The nanobody covered a strongly acidic patch on a thioredoxin family protein from Inhella. This surface was made of a short helical stretch and the neighbouring loops, with a tryptophan and a phenylalanine lying beside a row of carboxylates.

Target sequence: MNPETPLDLYCLCAAWCGTCRGYEQVLQAVAAQRPGVRIHWVDIEDQAERVGDVDVETFPTLLLAEAKVIRFFGPVLPHEASVLQLLDRAHDWLVTDPEATHLLTRLRAAD

Starting nanobody: QVQLQESGGGLVQAGGSLRLSCAASGNPSALRLMGWYRQAPGKEREFVAAIAYSGITYYADSVKGRFTISRDNAKNTVYLQMNSLKPEDTAVYYCASRYRRYWGQGTQVTVSS

Folding the sequences together gives this model.
Amino acid sequence: MNPETPLDLYCLCAAWCGTCRGYEQVLQAVAAQRPGVRIHWVDIEDQAERVGDVDVETFPTLLLAEAKVIRFFGPVLPHEASVLQLLDRAHDWLVTDPEATHLLTRLRAAD
Amino acid sequence: QVQLQESGGGLVQAGGSLRLSCAASGNPSALRLMGWYRQAPGKEREFVAAIAYSGITYYADSVKGRFTISRDNAKNTVYLQMNSLKPEDTAVYYCASRYRRYWGQGTQVTVSS
């Protein structure tokens, strides 16, 4: 991983989803163990314009970006170990789906 | 475009039941996660229940065990079965899709004591 390029981890969640409750704290604990990871919490109802037309119906759903490169986009088990594994294996994936690219663009415009 | 039409509201005595329907049409991607919200007079609109195309369901704590959300994907219709109704369930019930981006007109549910 390039230490000069931070990883942006966007978490798409809903307040009414039970697995989302407390998950932000899980992600903060993960970030403490992995320097260079920035956590972005996205509530799909409060920030619906940022999510746009993306078809997300399972939560939590993560988008992992390294600069403009999308390393992962999909649902993840809400466990610290699953997120750590995702981050450690980030270089194994490349997501080229236009839907994911459009989502990242919208998320960054609000940053 | 998405069109949502609720039906099935009405007046019912406490302890009774009602079944709401939401007929939906439009862009299939906007109809995958659908739900019900309600708004009582003088209060903010609040989440009631949601259902994914896959069948995964979500409920507000205040309605768990009394309300059941379901869907018929062939008909693009979502249902809310409301049992053991209480006066505090009195509200306009709205069908919504795509994270509250599309709304129906609402249907009134009134529960008398």

Every structure and binding outcome here came from computation, and none from experiment. Residues are numbered sequentially along each chain, without an antibody numbering scheme.

In the starting model, the binder's Leu33, Phe47, Ala50 and Tyr58 surrounded target Trp16, while its Arg32, Arg98, Arg100 and Arg101 faced the acids. This design was the first running best.

## Mutant 1: L33I

L33I, in CDR1, left predicted affinity about the same. Leucine had rested against target Trp16 and Phe59; isoleucine kept Phe59 but exchanged Trp16 for Glu57. A similarly sized hydrophobic side chain apparently served as well, and Leu33 stayed.

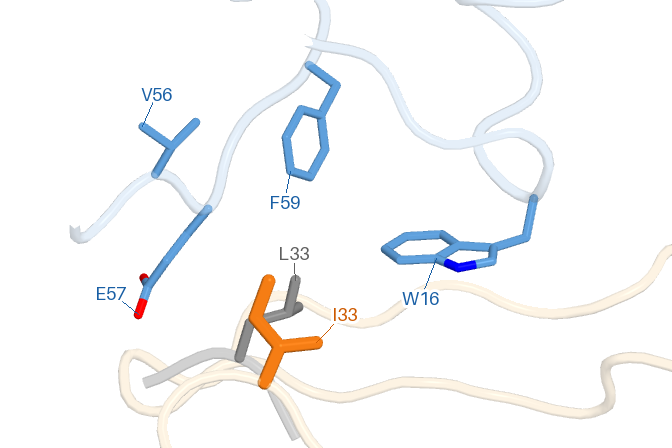
L33I beside target Trp16, Glu57 and Phe59, with the old side chain gray, the new one orange and target residues blue. These views use one predicted model apiece and draw its polar contacts as dashes; the text counts only contacts that most of the models share.

## Mutant 2: R32N, A50I, I56L

With R32N in CDR1 and A50I and I56L in CDR2, predicted affinity decreased sharply, and the complex could not be modelled reliably. Arg32 had formed salt bridges with target Asp55 and Glu57, Ala50 had sat against Trp16, and Ile56 had grazed Thr58. Lost charge or crowding at the tryptophan could have been responsible.

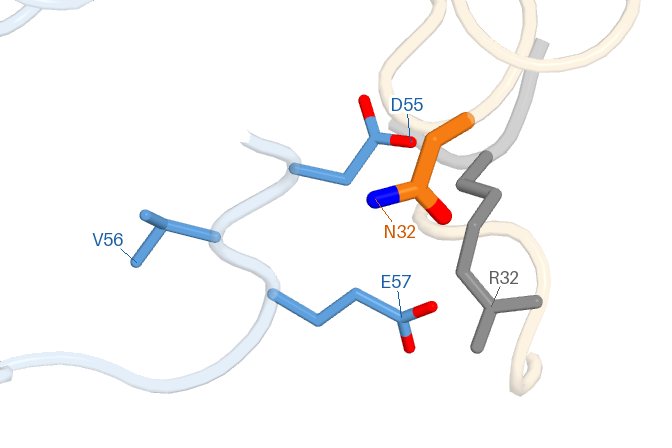
R32N near target Asp55, Val56 and Glu57.

## Mutant 3: A52R

A52R alone caused a large decrease in predicted affinity and left the binding mode uncertain. This CDR2 alanine had lain directly against target Glu57. Arginine offered a complementary charge, but probably needed more room than the site allowed.

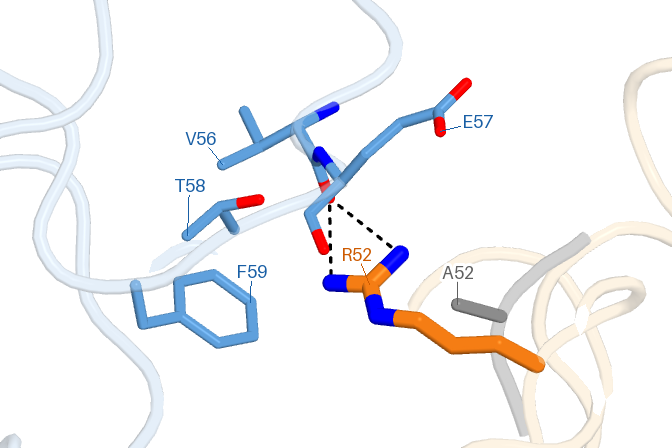
A52R beside the target loop from Val56 to Phe59.

## Mutant 4: Y53K, R98S, R101K

Predicted affinity hardly moved with Y53K in CDR2 and R98S and R101K in CDR3. Both arginines had paired with target Asp53, and neither replacement made a stable contact. Lys53 only brushed target Glu57, where Tyr53 had made a backbone hydrogen bond, though binder Ser54 gained a bond to that glutamate. The Asp53 salt bridges therefore looked dispensable, but the running best was unchanged.

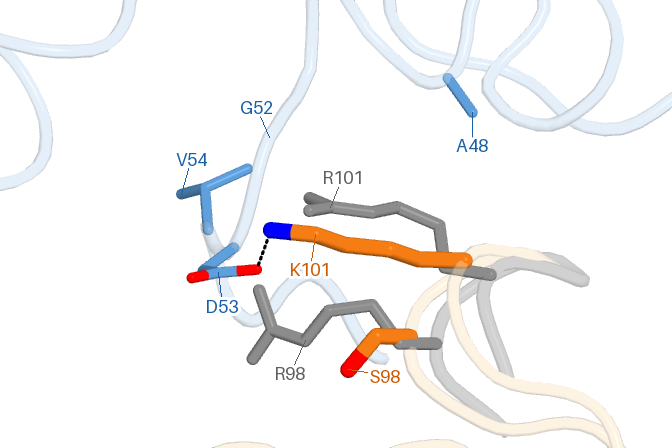
R98S and R101K near target Ala48, Gly52 and Asp53.

## Mutant 5: R32Y, Y99V, R101M

Combining R32Y, Y99V and R101M decreased predicted affinity, with no dependable model of the complex. Two positive charges facing target Asp53, Asp55 and Glu57 were removed. So was Tyr99 of CDR3, which had packed against target Ile44 and Val51 and hydrogen-bonded to the Val56 backbone. Their separate costs could not be resolved.

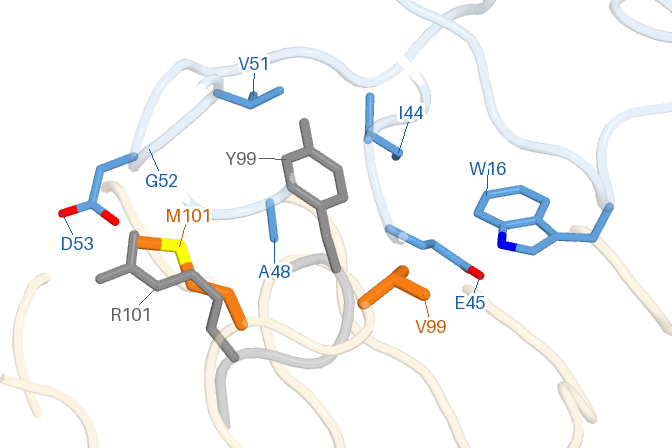
Y99V and R101M near target Ile44, Val51 and Asp53.

## Mutant 6: Y53L, Y58D, R100I

A steep decrease in predicted affinity followed Y53L, Y58D and R100I, and the binder's placement became doubtful. Tyr58 of CDR2 had covered target Trp16 and Cys17 and bonded to the Glu57 backbone, while Arg100 of CDR3 had paired with Glu45 and Asp46. Losing that ring and adding net negative charge were both plausible causes, though Leu53 may also have contributed.

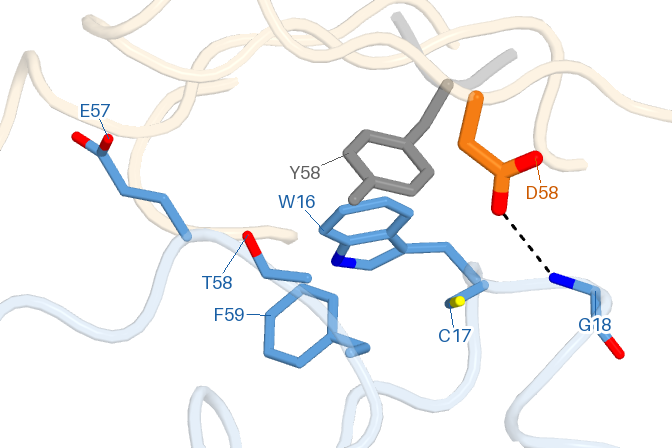
Y58D near target Trp16, Cys17 and Glu57.

## Mutant 7: S29Y, Y53W, R101W

S29Y, Y53W and R101W together decreased predicted affinity greatly, and no convincing complex emerged. Ser29 of CDR1 had made no lasting contact, Tyr53 had bonded to target Glu57, and Arg101 had paired with Asp53. The bulky rings may have fitted poorly over these polar groups.

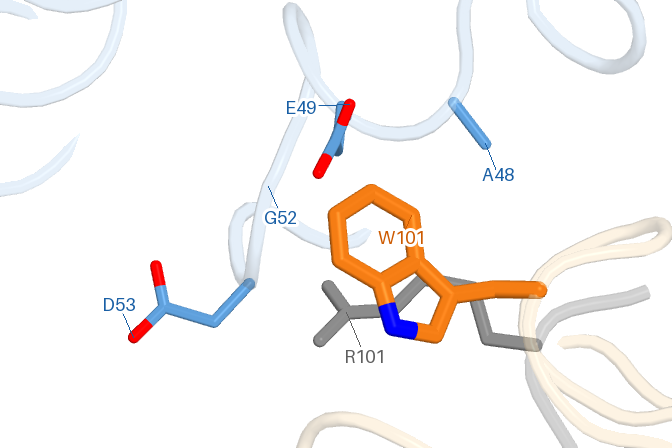
R101W near target Ala48, Glu49 and Asp53.

## Mutant 8: Y99T

Y99T made little difference to predicted affinity. Threonine gave up the tyrosine's contacts with target Ile44, Val51 and Val56 and leaned on Ala48 instead. Binder Ser54 gained a hydrogen bond to target Glu57 and binder Tyr58 reached Phe59, which perhaps compensated. Tyr99 was retained.

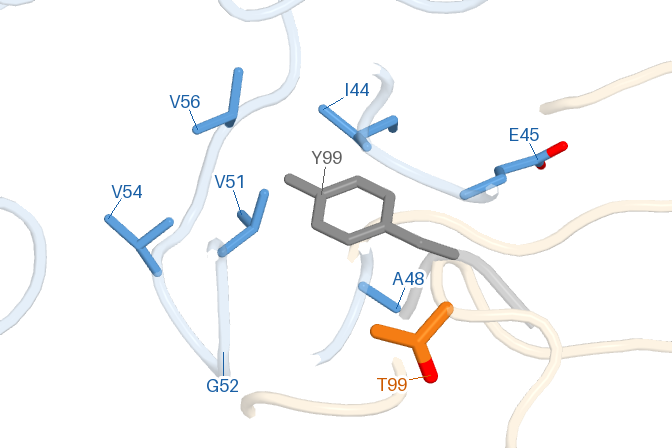
Y99T among target Ile44, Ala48, Val51 and Val56.

## Mutant 9: Y58W, R98Y, R100H

For Y58W, R98Y and R100H, predicted affinity decreased heavily and the model was unreliable. The mutations removed the Tyr58 hydroxyl near the target's Glu57 backbone, along with the arginines that had paired with Asp53, Glu45 and Asp46. Mutant 4 had tolerated losing Arg98, so suspicion fell on the other two sites or on the ring added at 98.

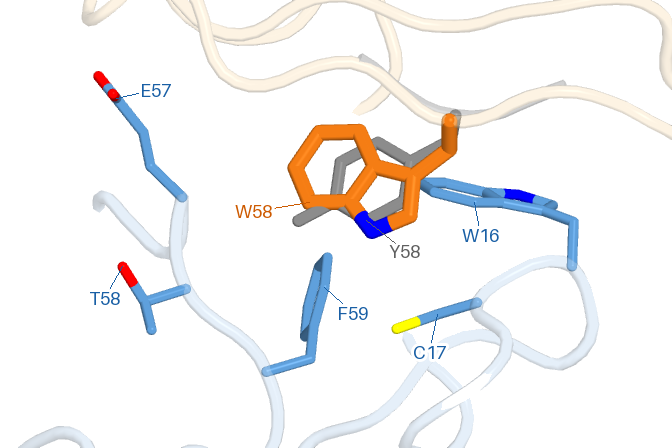
Y58W near target Trp16, Cys17 and Glu57.

## Mutant 10: R101K

R101K by itself left predicted affinity essentially level and was not kept. The salt bridge to target Asp53 disappeared, and lysine only skimmed Glu49. Positive charge without a fixed partner seemed sufficient here.

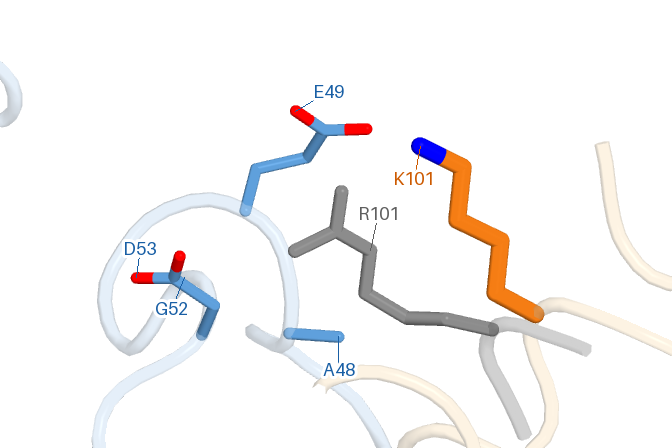
R101K near target Glu49 and Asp53.

## Mutant 11: Y99L

Predicted affinity decreased with Y99L, and the binder could not be placed with confidence. Leucine might have mimicked the tyrosine's packing on target Ile44 and Val51, though not its hydrogen bond to Val56. Yet threonine had lost all of these without penalty, so the contacts did not explain the result.

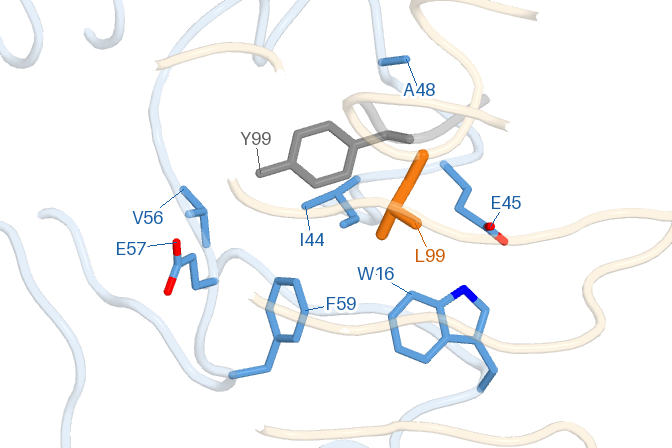
Y99L near target Ile44, Ala48 and Val56.

## Mutant 12: L33F

L33F increased predicted affinity. Phenylalanine kept the leucine's contacts with target Trp16 and Phe59 and also reached Glu57; its broad ring probably filled this aromatic corner better than leucine or isoleucine. Elsewhere, binder Ser54 gained hydrogen bonds to target Glu57 and binder Arg101 settled against Glu49, while Arg32 lost its salt bridge to Glu57. This became the running best.

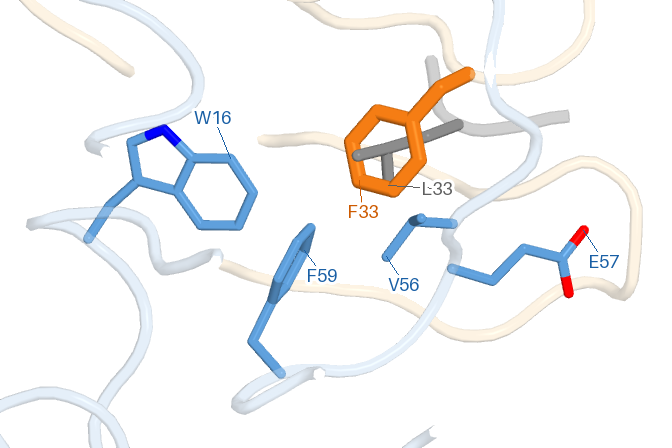
L33F beside target Trp16, Glu57 and Phe59.

## Mutant 13: R101E

On the Phe33 background, R101E decreased predicted affinity. Arg101 had lain against target Ala48 and Glu49, whereas glutamate found no stable partner. Since lysine had earlier been tolerated with little contact, repulsion from the acidic surface was the likely cause.

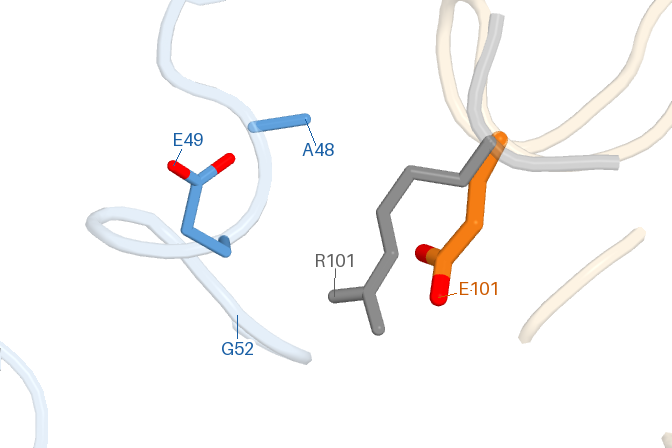
R101E near target Ala48, Glu49 and Gly52.

## Mutant 14: A52S, Y53R, R98L

A52S, Y53R and R98L brought a large increase in predicted affinity. Ser52 still packed against target Glu57, as alanine had, and added a hydrogen bond. Arg53 replaced the tyrosine's backbone bond with salt bridges to target Asp55 and Glu57. Leu98 gave up the salt bridge to target Asp53 but stayed against it, and binder Ser29 and Arg32 now hydrogen-bonded to that residue.

Arg32 lost its own salt bridge to Asp55, so CDR2 appeared to have taken over the pairing with this acidic loop. No mutation could be credited alone, and all three entered the running best.

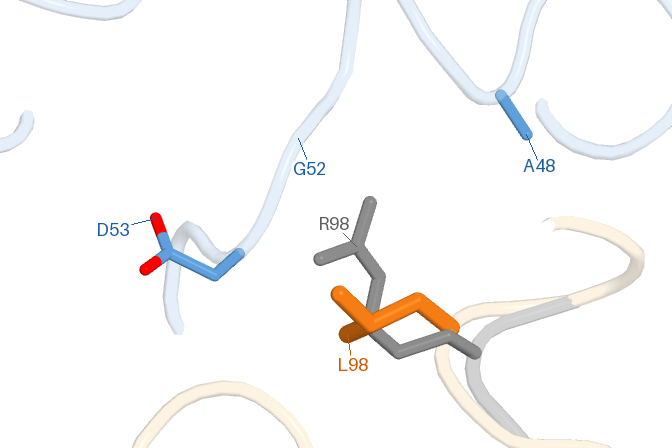
R98L near target Ala48, Gly52 and Asp53.

## Mutant 15: Y58F

Y58F decreased predicted affinity sharply. The ring still packed on target Trp16, Cys17 and Phe59, but the hydrogen bond to the Glu57 backbone was gone, as was the packing of binder Ile56 on target Thr58. Only a hydroxyl had been removed, which suggested that it anchored CDR2 to the target loop.

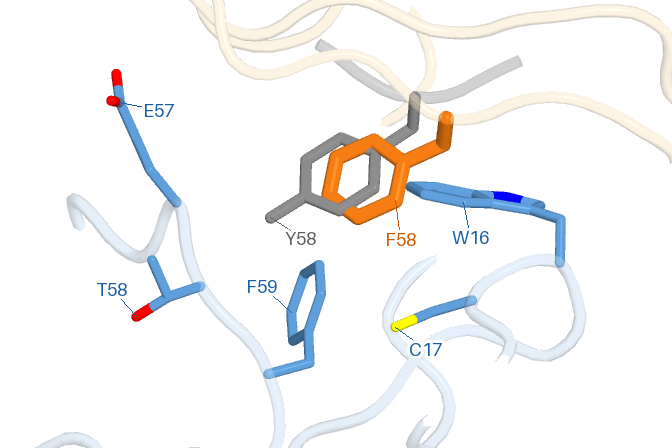
Y58F near target Trp16, Cys17, Glu57 and Phe59.

## Mutant 16: S52L, S54Q, R100K

S52L, S54Q and R100K led to a decrease in predicted affinity. Both serines had hydrogen-bonded to target Glu57; Leu52 packed on Phe59 instead, and Gln54 scarcely reached the glutamate. Lys100 stayed against target Glu45 without the salt bridge. New hydrogen bonds from binder Tyr58 to target Thr58 and Phe59 evidently did not offset these losses.

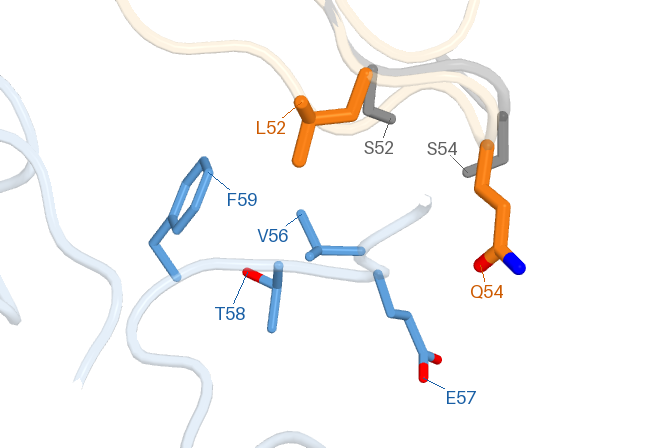
S52L and S54Q near target Glu57, Thr58 and Phe59.

## Mutant 17: F33I, R53F, L98G

With F33I, R53F and L98G, predicted affinity decreased substantially. Ile33 kept target Phe59 but lost Trp16, Phe53 could not sustain the salt bridges to Asp55 and Glu57, and Gly98 lost hold of Asp53. Binder Arg32 paired with Asp55 and Glu57 again, but apparently could not make up for the combined damage.

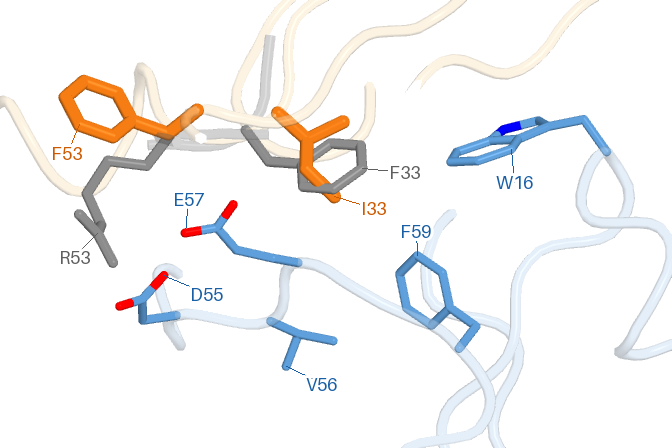
F33I and R53F near target Trp16, Asp55, Glu57 and Phe59.

## Mutant 18: S52P, Y99V, R100W

S52P, Y99V and R100W gave a large decrease in predicted affinity. Proline touched target Glu57 but could not donate the serine's hydrogen bond. Val99 barely reached target Ala48, whereas tyrosine had spanned Ile44, Glu45, Ala48 and Val51. Trp100 abandoned the salt bridge to Glu45 and found no replacement. Any of these losses could have mattered.

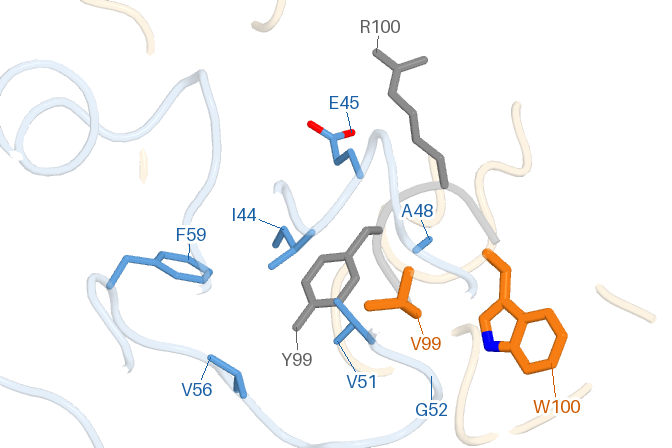
Y99V and R100W near target Ile44, Glu45, Ala48 and Val51.

## Mutant 19: S29D, S52R, R100S

Predicted affinity decreased steeply with S29D, S52R and R100S, and the complex was too uncertain to interpret. Ser29 had bonded to target Asp53, which aspartate would be expected to repel, and Arg100 had paired with Glu45. Arginine at 52, replacing the serine bonded to Glu57, probably met the same crowding suspected in mutant 3.

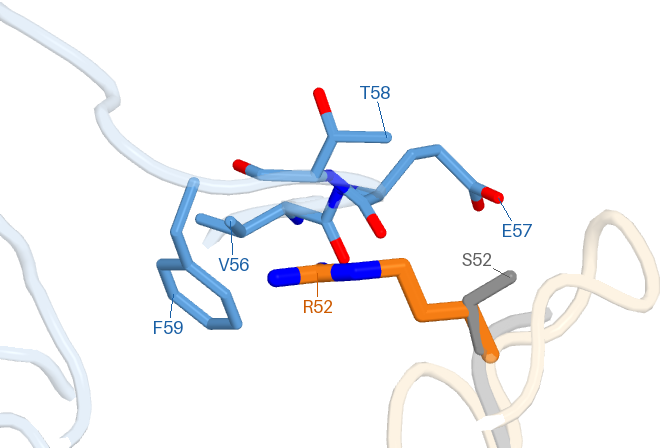
S52R near target Val56 to Phe59, with the mutant laid onto the earlier design's pose.

## What the target wants

The best design overall was mutant 14, carrying L33F, A52S, Y53R and R98L. Its modelled interface was confident, and its predicted affinity was far above that of the start.

Final nanobody: QVQLQESGGGLVQAGGSLRLSCAASGNPSALRFMGWYRQAPGKEREFVAAISRSGITYYADSVKGRFTISRDNAKNTVYLQMNSLKPEDTAVYYCASLYRRYWGQGTQVTVSS

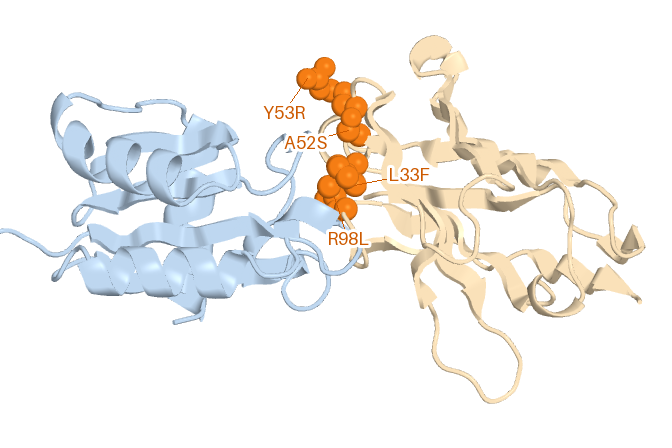
The final complex, with the target pale blue, the binder pale orange and side chains that differ from the start as orange spheres.

The predictions favored aromatic packing around target Trp16 and Phe59, with phenylalanine at binder position 33 and tyrosine, hydroxyl included, at 58. These two had the clearest support from single mutations. Around target Glu57, they favored small hydrogen-bonding serines at 52 and 54, with arginine at 53 reaching both Asp55 and Glu57, although that evidence came from combined mutations.

In CDR3, the preferred models paired Arg100 with target Glu45 and kept a positive charge at 101, while position 98 needed no charge. Tyrosine at 99 covered the target's Ile44 and Val51; threonine had been tolerated there, but leucine had not. The predictions argued against bulk at 52, losing the Tyr58 hydroxyl, and placing acidic side chains opposite this already acidic surface.